Fitting an antibody to the SurA PpiC domain

The surface this antibody Fv covers is a hydrophobic patch of strand, loop and helix, bordered by lysines and a polar rim. It belongs to the PpiC domain of the chaperone SurA from Buchnera aphidicola subsp. Acyrthosiphon pisum. All structures and outcomes here are model predictions, not experimental results.

The target: VTEFYMQHCLIKPSVILTNTEAKKKIFNIYENIKKGIYTFDDAVKNLSDDYYSSNKKGDLGWISKESLGFDLNKKFLILDKNEISEPVKSNWGWHIFKILD

The starting design: VH: EVQLVESGGGLVQPGGSLRLSCAASGFTVSEFAMNWVRQAPGKGLEWVGEIGDDETGGTTHYAESVKGRFTISRDDSKNSLYLQMNSLKTEDTAVYYCARDPGGGPYYPGPSDLMNPWGQGTTVTVSS VL: DIVMTQTPLSLSVTPGQPASISCKSSQSVSFLERMDPLNWVLQKPGQSPQRLIYEASKRDSGVPDRFSGSGSGTDFTLKISRVEAEDVGVYYCMQDLNGSTFGQGTKLEIK

Backbone model:
Amino acid sequence: VTEFYMQHCLIKPSVILTNTEAKKKIFNIYENIKKGIYTFDDAVKNLSDDYYSSNKKGDLGWISKESLGFDLNKKFLILDKNEISEPVKSNWGWHIFKILD
Amino acid sequence: EVQLVESGGGLVQPGGSLRLSCAASGFTVSEFAMNWVRQAPGKGLEWVGEIGDDETGGTTHYAESVKGRFTISRDDSKNSLYLQMNSLKTEDTAVYYCARDPGGGPYYPGPSDLMNPWGQGTTVTVSS
Amino acid sequence: DIVMTQTPLSLSVTPGQPASISCKSSQSVSFLERMDPLNWVLQKPGQSPQRLIYEASKRDSGVPDRFSGSGSGTDFTLKISRVEAEDVGVYYCMQDLNGSTFGQGTKLEIK
Repeated sequence: VTEFYMQHCLIKPSVILTNTEAKKKIFNIYENIKKGIYTFDDAVKNLSDDYYSSNKKGDLGWISKESLGFDLNKKFLILDKNEISEPVKSNWGWHIFKILD
Repeated sequence: EVQLVESGGGLVQPGGSLRLSCAASGFTVSEFAMNWVRQAPGKGLEWVGEIGDDETGGTTHYAESVKGRFTISRDDSKNSLYLQMNSLKTEDTAVYYCARDPGGGPYYPGPSDLMNPWGQGTTVTVSS
Repeated sequence: DIVMTQTPLSLSVTPGQPASISCKSSQSVSFLERMDPLNWVLQKPGQSPQRLIYEASKRDSGVPDRFSGSGSGTDFTLKISRVEAEDVGVYYCMQDLNGSTFGQGTKLEIK
């Protein structure tokens, strides 16, 4: 398979939110989803910094293996369908990913 | 002030080994992906390899031309990056730079605005 | 490795005139099809390289607005709207999606 249908929740470091603070925030979001305090969809809608996908359940659409980079390709080998990933750092920020297909 | 200072270059025979150092100041090296880049005399820039920041697991990746011969490591207590070069060939002759990856660190994206994310280079000559 | 191919490899430009450099990658340089980790780097004569553009189109601090980057996926362009004498040097495109591989360089000279 060379493509994944996937979604994400993004917390983006900025001049007012350091990487450490963004990391803390995304891990808190991850724990809250795991505990059932809110859903992945809720987190995306209310908390994601990816403006274009936040109102679309975090949809990234079909994403090619080539656009994942070294680290995500390795992590997605072990992620089951419809499971959320542990928080993952990229050059864009901190993500929680969900693979739908 | 952000600074990167490479050292350890010199003259070495083919098949020999050399270890380059990159001392960082003004930032914490483990918070960034760090790179080695080289430039052969009269040639363009060539990426050698990278080591990821602590939060991405500190994984290393190498250009095919050096894979198996070069190893990148980091010493957080000395805030330093290293390039161990083994089985050196004449085509490894170059100025070697260390560079901070602009995509890592506390204020993503990259940090090069008031800072120089590249060092001045250290020269490695591989010759019989 | 992702191969980056620049054209032209050499440019000779009259001061005040525009310049354009193309960079093509052997495969998509697009992270999640949302962000293009494509950089433009300038090495002035006798100096270490310095980054001008990141994320395909964003200027680093202190870079004049006459420099602009554009493109996505596999095709990228650096434009200088009015070349000045201080712009001489070698320009490289560089992807950092997988490693940090460079194009061959484009030498910019003043005619």

Numbering is sequential along each chain. Binder residues carry VH or VL, and unprefixed residues are the target's. Each step edits the working design, the best so far.

Step 1 pairs VH E55Y with VL E33M. VH E55 forms salt bridges with K23 and K89, while VL E33 rests against I63. The predicted effect on binding is unfavorable. The tyrosine hydrogen-bonds to N19 and the methionine reaches S67, but these gains probably fail to replace an acid beside the lysines.

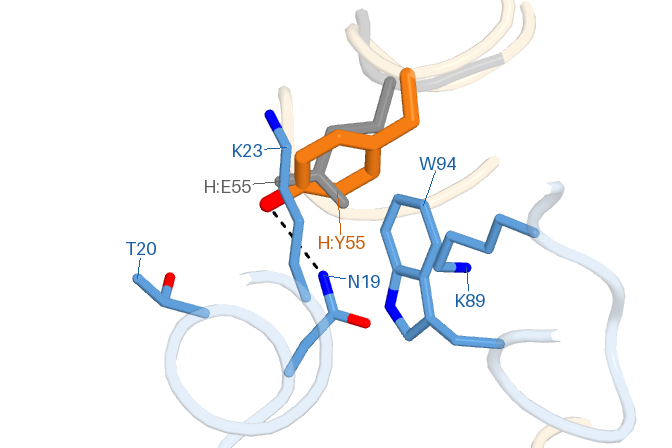
VH E55Y near N19, K23, K89 and W94, with the old side chain gray, the new one orange and target residues blue. Only one of the repeated predictions is pictured each time, with dashes for its possible hydrogen bonds; the discussion ignores those that don't recur across predictions.

Step 2 tries VH P106H and VL L32V. The proline has no regular partner; the leucine lies against L60, W92 and F97. Here's what the pair does in the model: it sharply lowers affinity. No reliable pose emerges, so the idea that valine underfills the hydrophobic patch remains a guess.

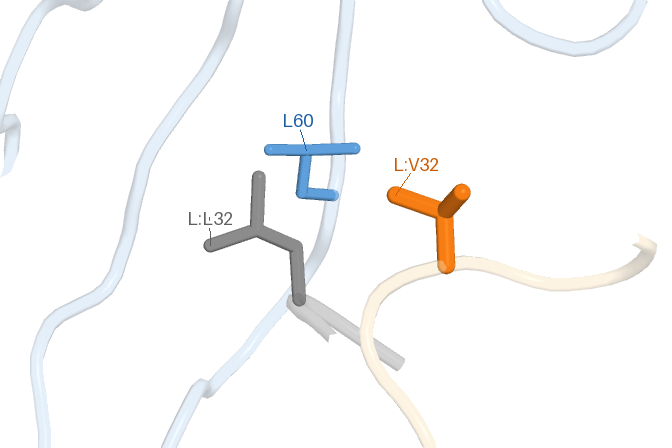
VL L32V near L60, with the old binder laid onto the new pose.

Step 3 combines VH G103S and VL E33I. The glycine grazes N91, and the glutamate touches I63. Relative to the working design, this variant is expected to bind worse. Its placement on the target is uncertain, so contacts cannot say why.

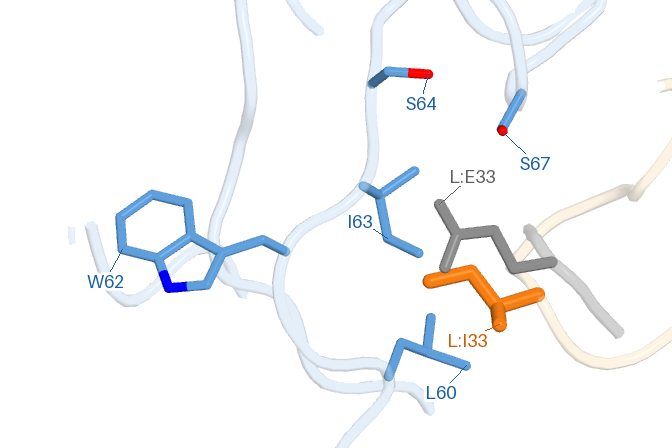
VL E33I near I63, S64 and S67.

Step 4 makes VH P106H and VL R34Y. The proline lacks a lasting contact, while the arginine lies on L60 and W92 and hydrogen-bonds to the D59 backbone. Predicted affinity goes down. Losing the arginine may matter, but the pose is too uncertain to tell.

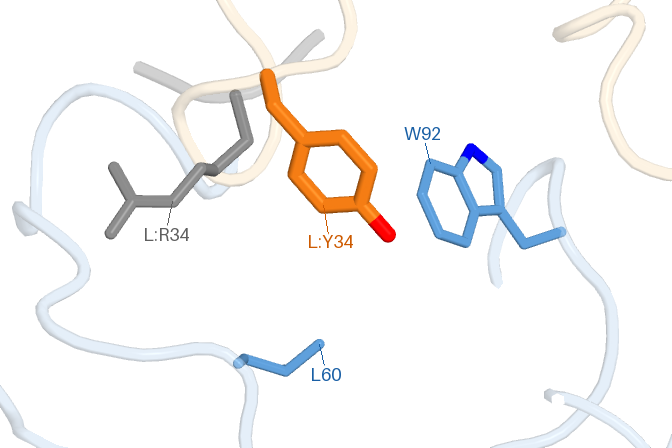
VL R34Y near L60 and W92, with the old binder laid onto the new pose.

Step 5 introduces VH D53W and VL G99Y. The aspartate pairs with K89, and the glycine brushes F70. Set against the working design, the variant's modelled binding is inferior. The new rings meet those same partners, but K89 loses its salt bridges to VH positions 53 and 55. Extra packing seems a poor trade for charge pairing.

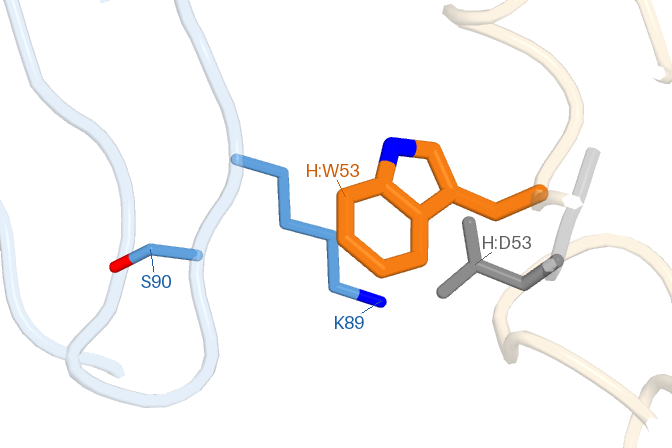
VH D53W near K89 and S90.

Step 6 is VH E55W alone, replacing the acid that pairs with K23 and K89 and touches W94. The computed call on binding is unfavorable. Tryptophan spreads farther, reaching F27, K75, P87 and V88, but cannot form salt bridges. This isolated edit suggests that charge matters more here than covered area.

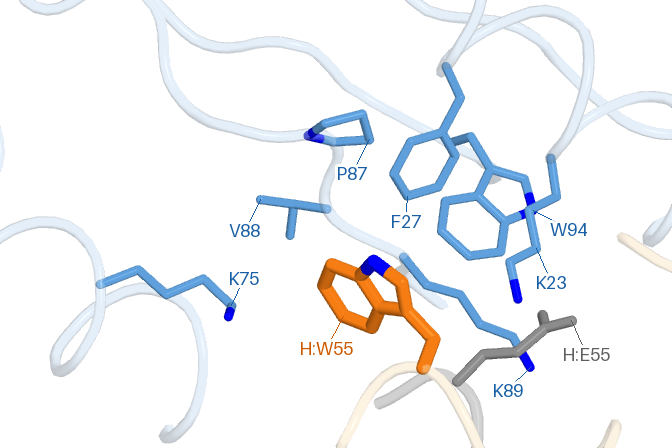
VH E55W among K23, F27, K89 and W94.

Step 7 tests VL E33Q/L97T. The glutamate contacts I63, and the leucine skims E66, S67, G69 and F70. The pair leaves predicted affinity about unchanged and is not kept. Glutamine holds I63 and hydrogen-bonds to S67, while threonine stays peripheral. Elsewhere, hydrogen bonds are gained and lost, perhaps cancelling out.

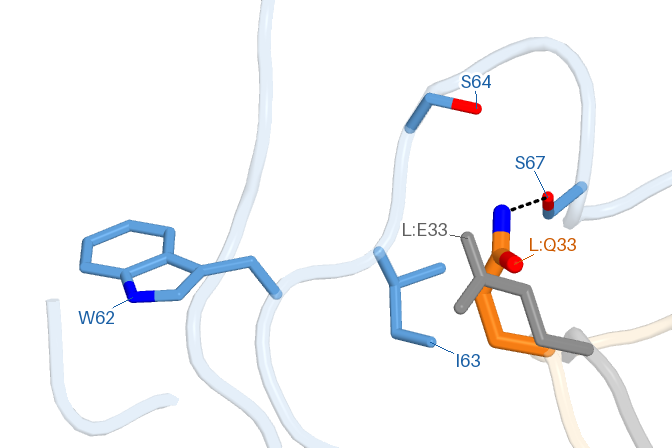
VL E33Q near I63, S64 and S67.

Step 8 brings VH P109D and VL P37L, replacing prolines with no consistent target contact. Relative to the working design, the variant is predicted to bind far better, and both edits carry forward. The leucine settles against N91, while the aspartate has no steady partner. VL E33 gains hydrogen bonds to S64, and VH Y107 meets V15. Removing the prolines may let CDR-H3 and CDR-L1 seat better, though neither edit can take the credit alone.

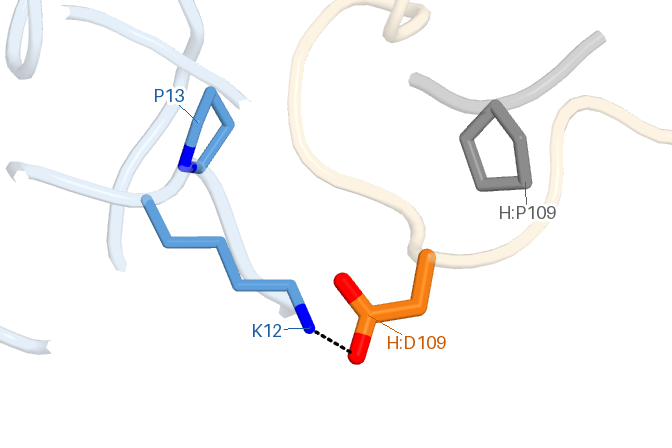
VH P109D near K12 and P13, with the old binder laid onto the new pose.

Step 9 makes VL L32V/R34I. The leucine touches W92 and F97; the arginine covers L60 and W92 and now hydrogen-bonds to the L60 backbone. Predicted affinity drops steeply. Both replacements keep W92, but valine meets I63 instead of F97, and isoleucine loses L60. These short, branched side chains probably lack the reach this patch needs.

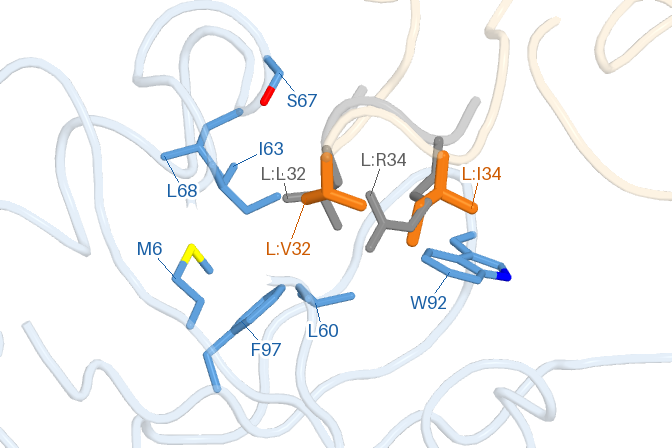
VL L32V/R34I near L60, I63, W92 and F97.

Step 10 tries VH V29I/E55D. The valine makes no regular contact, while the glutamate touches K23, K89 and W94, now with a salt bridge only to K23. Modelled binding is slightly superior, and both edits join the working design. Aspartate pairs with K23 and K89 and hydrogen-bonds to N19; isoleucine stays off the target. The shorter acid may place its charge better, although it is not tested alone.

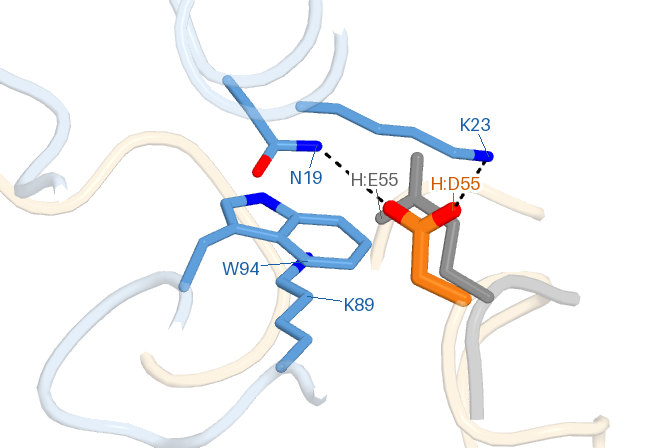
VH E55D among N19, K23, K89 and W94.

Step 11 combines VH P106I and VL R34W. The proline grazes P13 and N19, and the arginine holds L60 and W92. The predicted call on binding is unfavorable. Isoleucine contacts P13, K89 and G93, but tryptophan keeps only W92, and VL L32 slips off F97. Disturbing the hydrophobic patch likely outweighs the new packing.

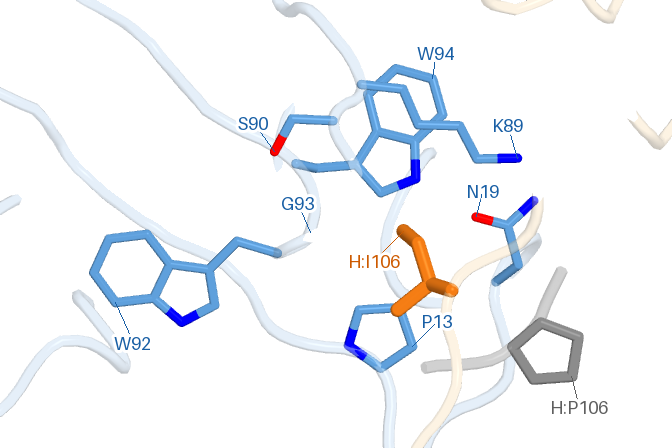
VH P106I near P13, K89 and G93.

Step 12 is VL R34K/L37I. The arginine engages L60 and W92, and the leucine sits against N91. Here's the modelled effect: affinity falls. Lysine preserves the arginine's contacts, including the backbone hydrogen bond, but isoleucine only brushes N91, and VL M35 loses it too. Looser packing around N91 is a plausible cause.

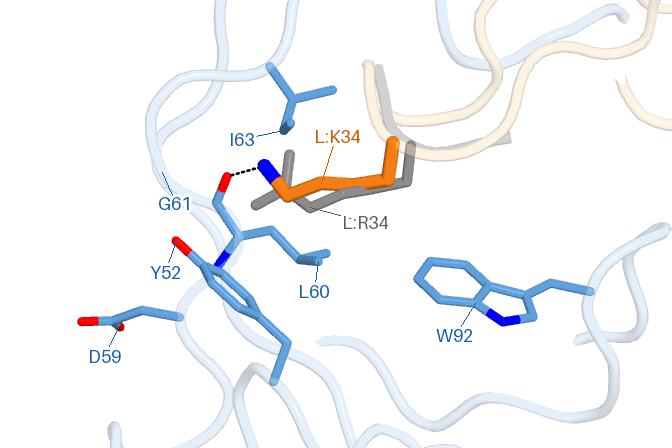
VL R34K near D59, L60 and W92.

Step 13 tests VL E33P/N98Q. The glutamate touches I63 and hydrogen-bonds to S64; the asparagine bonds to the F70 backbone. Relative to the working design, predicted binding is worse. Proline moves onto L60 and W92, and glutamine bonds to the E66 backbone instead. VL R34 gains a salt bridge with D50 but gives up the L60 backbone, suggesting a costly rearrangement of CDR-L1.

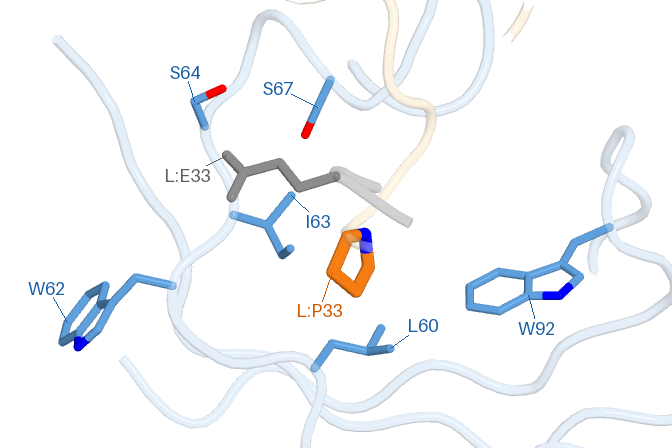
VL E33P near L60, I63, S64 and W92.

Step 14 pairs VH T59R with VL R34I. The threonine hydrogen-bonds to D71, and VL R34 holds L60 and W92. Computed affinity is sharply down. The new VH arginine finds no stable partner, despite D71's opposite charge, and isoleucine retains only W92. Losing hydrogen bonds in separate parts of the interface probably compounds the damage.

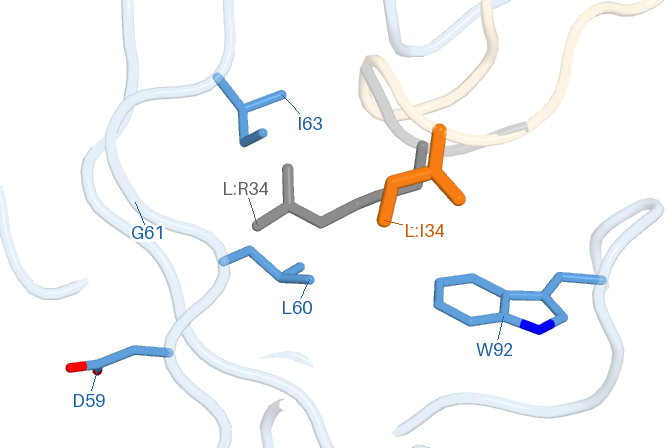
VL R34I near D59, L60 and W92.

Step 15 introduces VH G52A/P102L, at positions without lasting target contacts. Set against the working design, predicted binding is slightly superior, so both edits stay. Neither new side chain engages the target, but VH D109 now hydrogen-bonds to T18 and the N19 backbone, while VH D55 loses its K89 salt bridge. The benefit looks indirect, perhaps through loop shape.

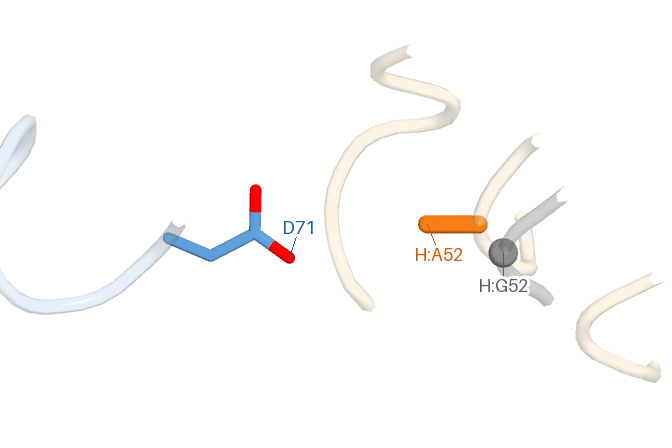
VH G52A near D71.

Step 16 is VH D54E alone, lengthening an acid that has no regular target partner. The computed call on binding is slightly favorable, and the edit is kept. Glutamate also stays off the target, though VH Y107 gains packing against K89. The contacts offer little further explanation.

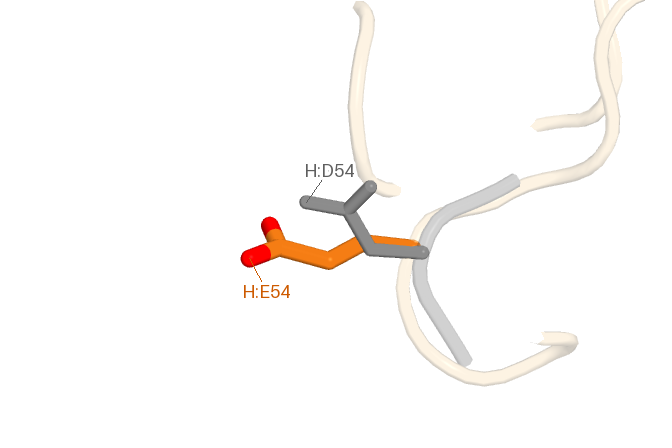
VH D54E, with no target residue close enough to draw.

Step 17 makes VH D55V and VL L37H. The aspartate pairs with K23 and touches W94, and the leucine lies against N91. In the model, these edits greatly lower affinity. Valine reaches F27 but forfeits the salt bridge, histidine scarcely meets N91, and VH E50 ends up near the like-charged D71. Each could contribute.

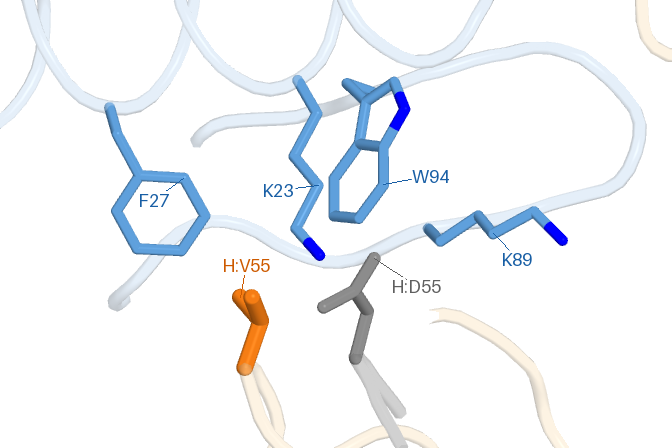
VH D55V among K23, F27, K89 and W94.

Step 18 tries VH D55E/Y108F. The aspartate contacts K23 and W94, while the tyrosine lies along P13, S14, V15 and T18. Relative to the working design, the variant is expected to bind worse. Glutamate adds a K89 salt bridge, but phenylalanine loses T18, and VH Y107 loses its hydrogen bonds to K89 and the N19 backbone. A less well-seated CDR-H3 may be responsible, through either edit.

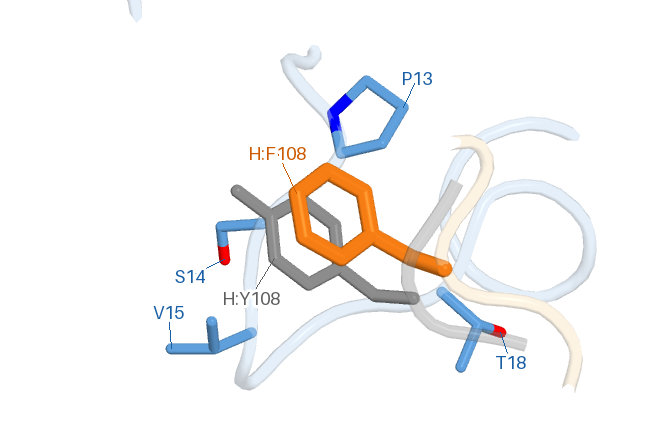
VH Y108F along P13, S14, V15 and T18.

The best design overall comes from step 16. It carries VH V29I/G52A/D54E/E55D/P102L/P109D and VL P37L, has a confidently modelled interface, and is predicted to bind far better than the start.

Its sequence: VH: EVQLVESGGGLVQPGGSLRLSCAASGFTISEFAMNWVRQAPGKGLEWVGEIADEDTGGTTHYAESVKGRFTISRDDSKNSLYLQMNSLKTEDTAVYYCARDLGGGPYYDGPSDLMNPWGQGTTVTVSS VL: DIVMTQTPLSLSVTPGQPASISCKSSQSVSFLERMDLLNWVLQKPGQSPQRLIYEASKRDSGVPDRFSGSGSGTDFTLKISRVEAEDVGVYYCMQDLNGSTFGQGTKLEIK

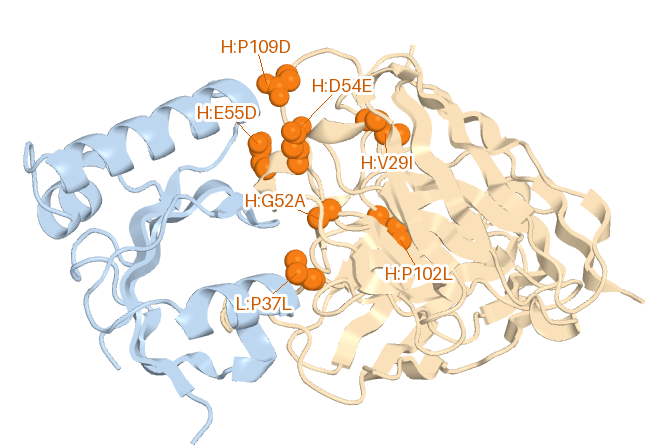
The whole final complex, with the target pale blue, the binder pale orange and side chains that differ from the start as orange spheres.

On the hydrophobic patch, the predictions favor a closely fitted CDR-L1. Aromatic VL F31, never varied here, covers L68, L72 and W92. Leucine at VL 32 reaches F97, glutamate at VL 33 bonds to S64, arginine at VL 34 spans L60 and W92, and leucine at VL 37 meets N91. Nearby, VL N98 and VH T59 supply hydrogen bonds to the F70 backbone and D71.

Beside K23 and K89, the predictions favor acids at VH 53 and 55, with aspartate at both in the best design. Along the rim from P13 to T20, they favor tyrosines at VH 107 and 108 and aspartate at VH 109. Replacing prolines that make no contact features in the largest gain, but variants replacing VH P106 all fare worse.

The predictions argue against trading those acids for hydrophobic bulk, shortening VL L32, or replacing VL R34 or VL L37, though most of that evidence comes from paired edits. This target appears to reward matched charge and well-seated loops more than added contact area.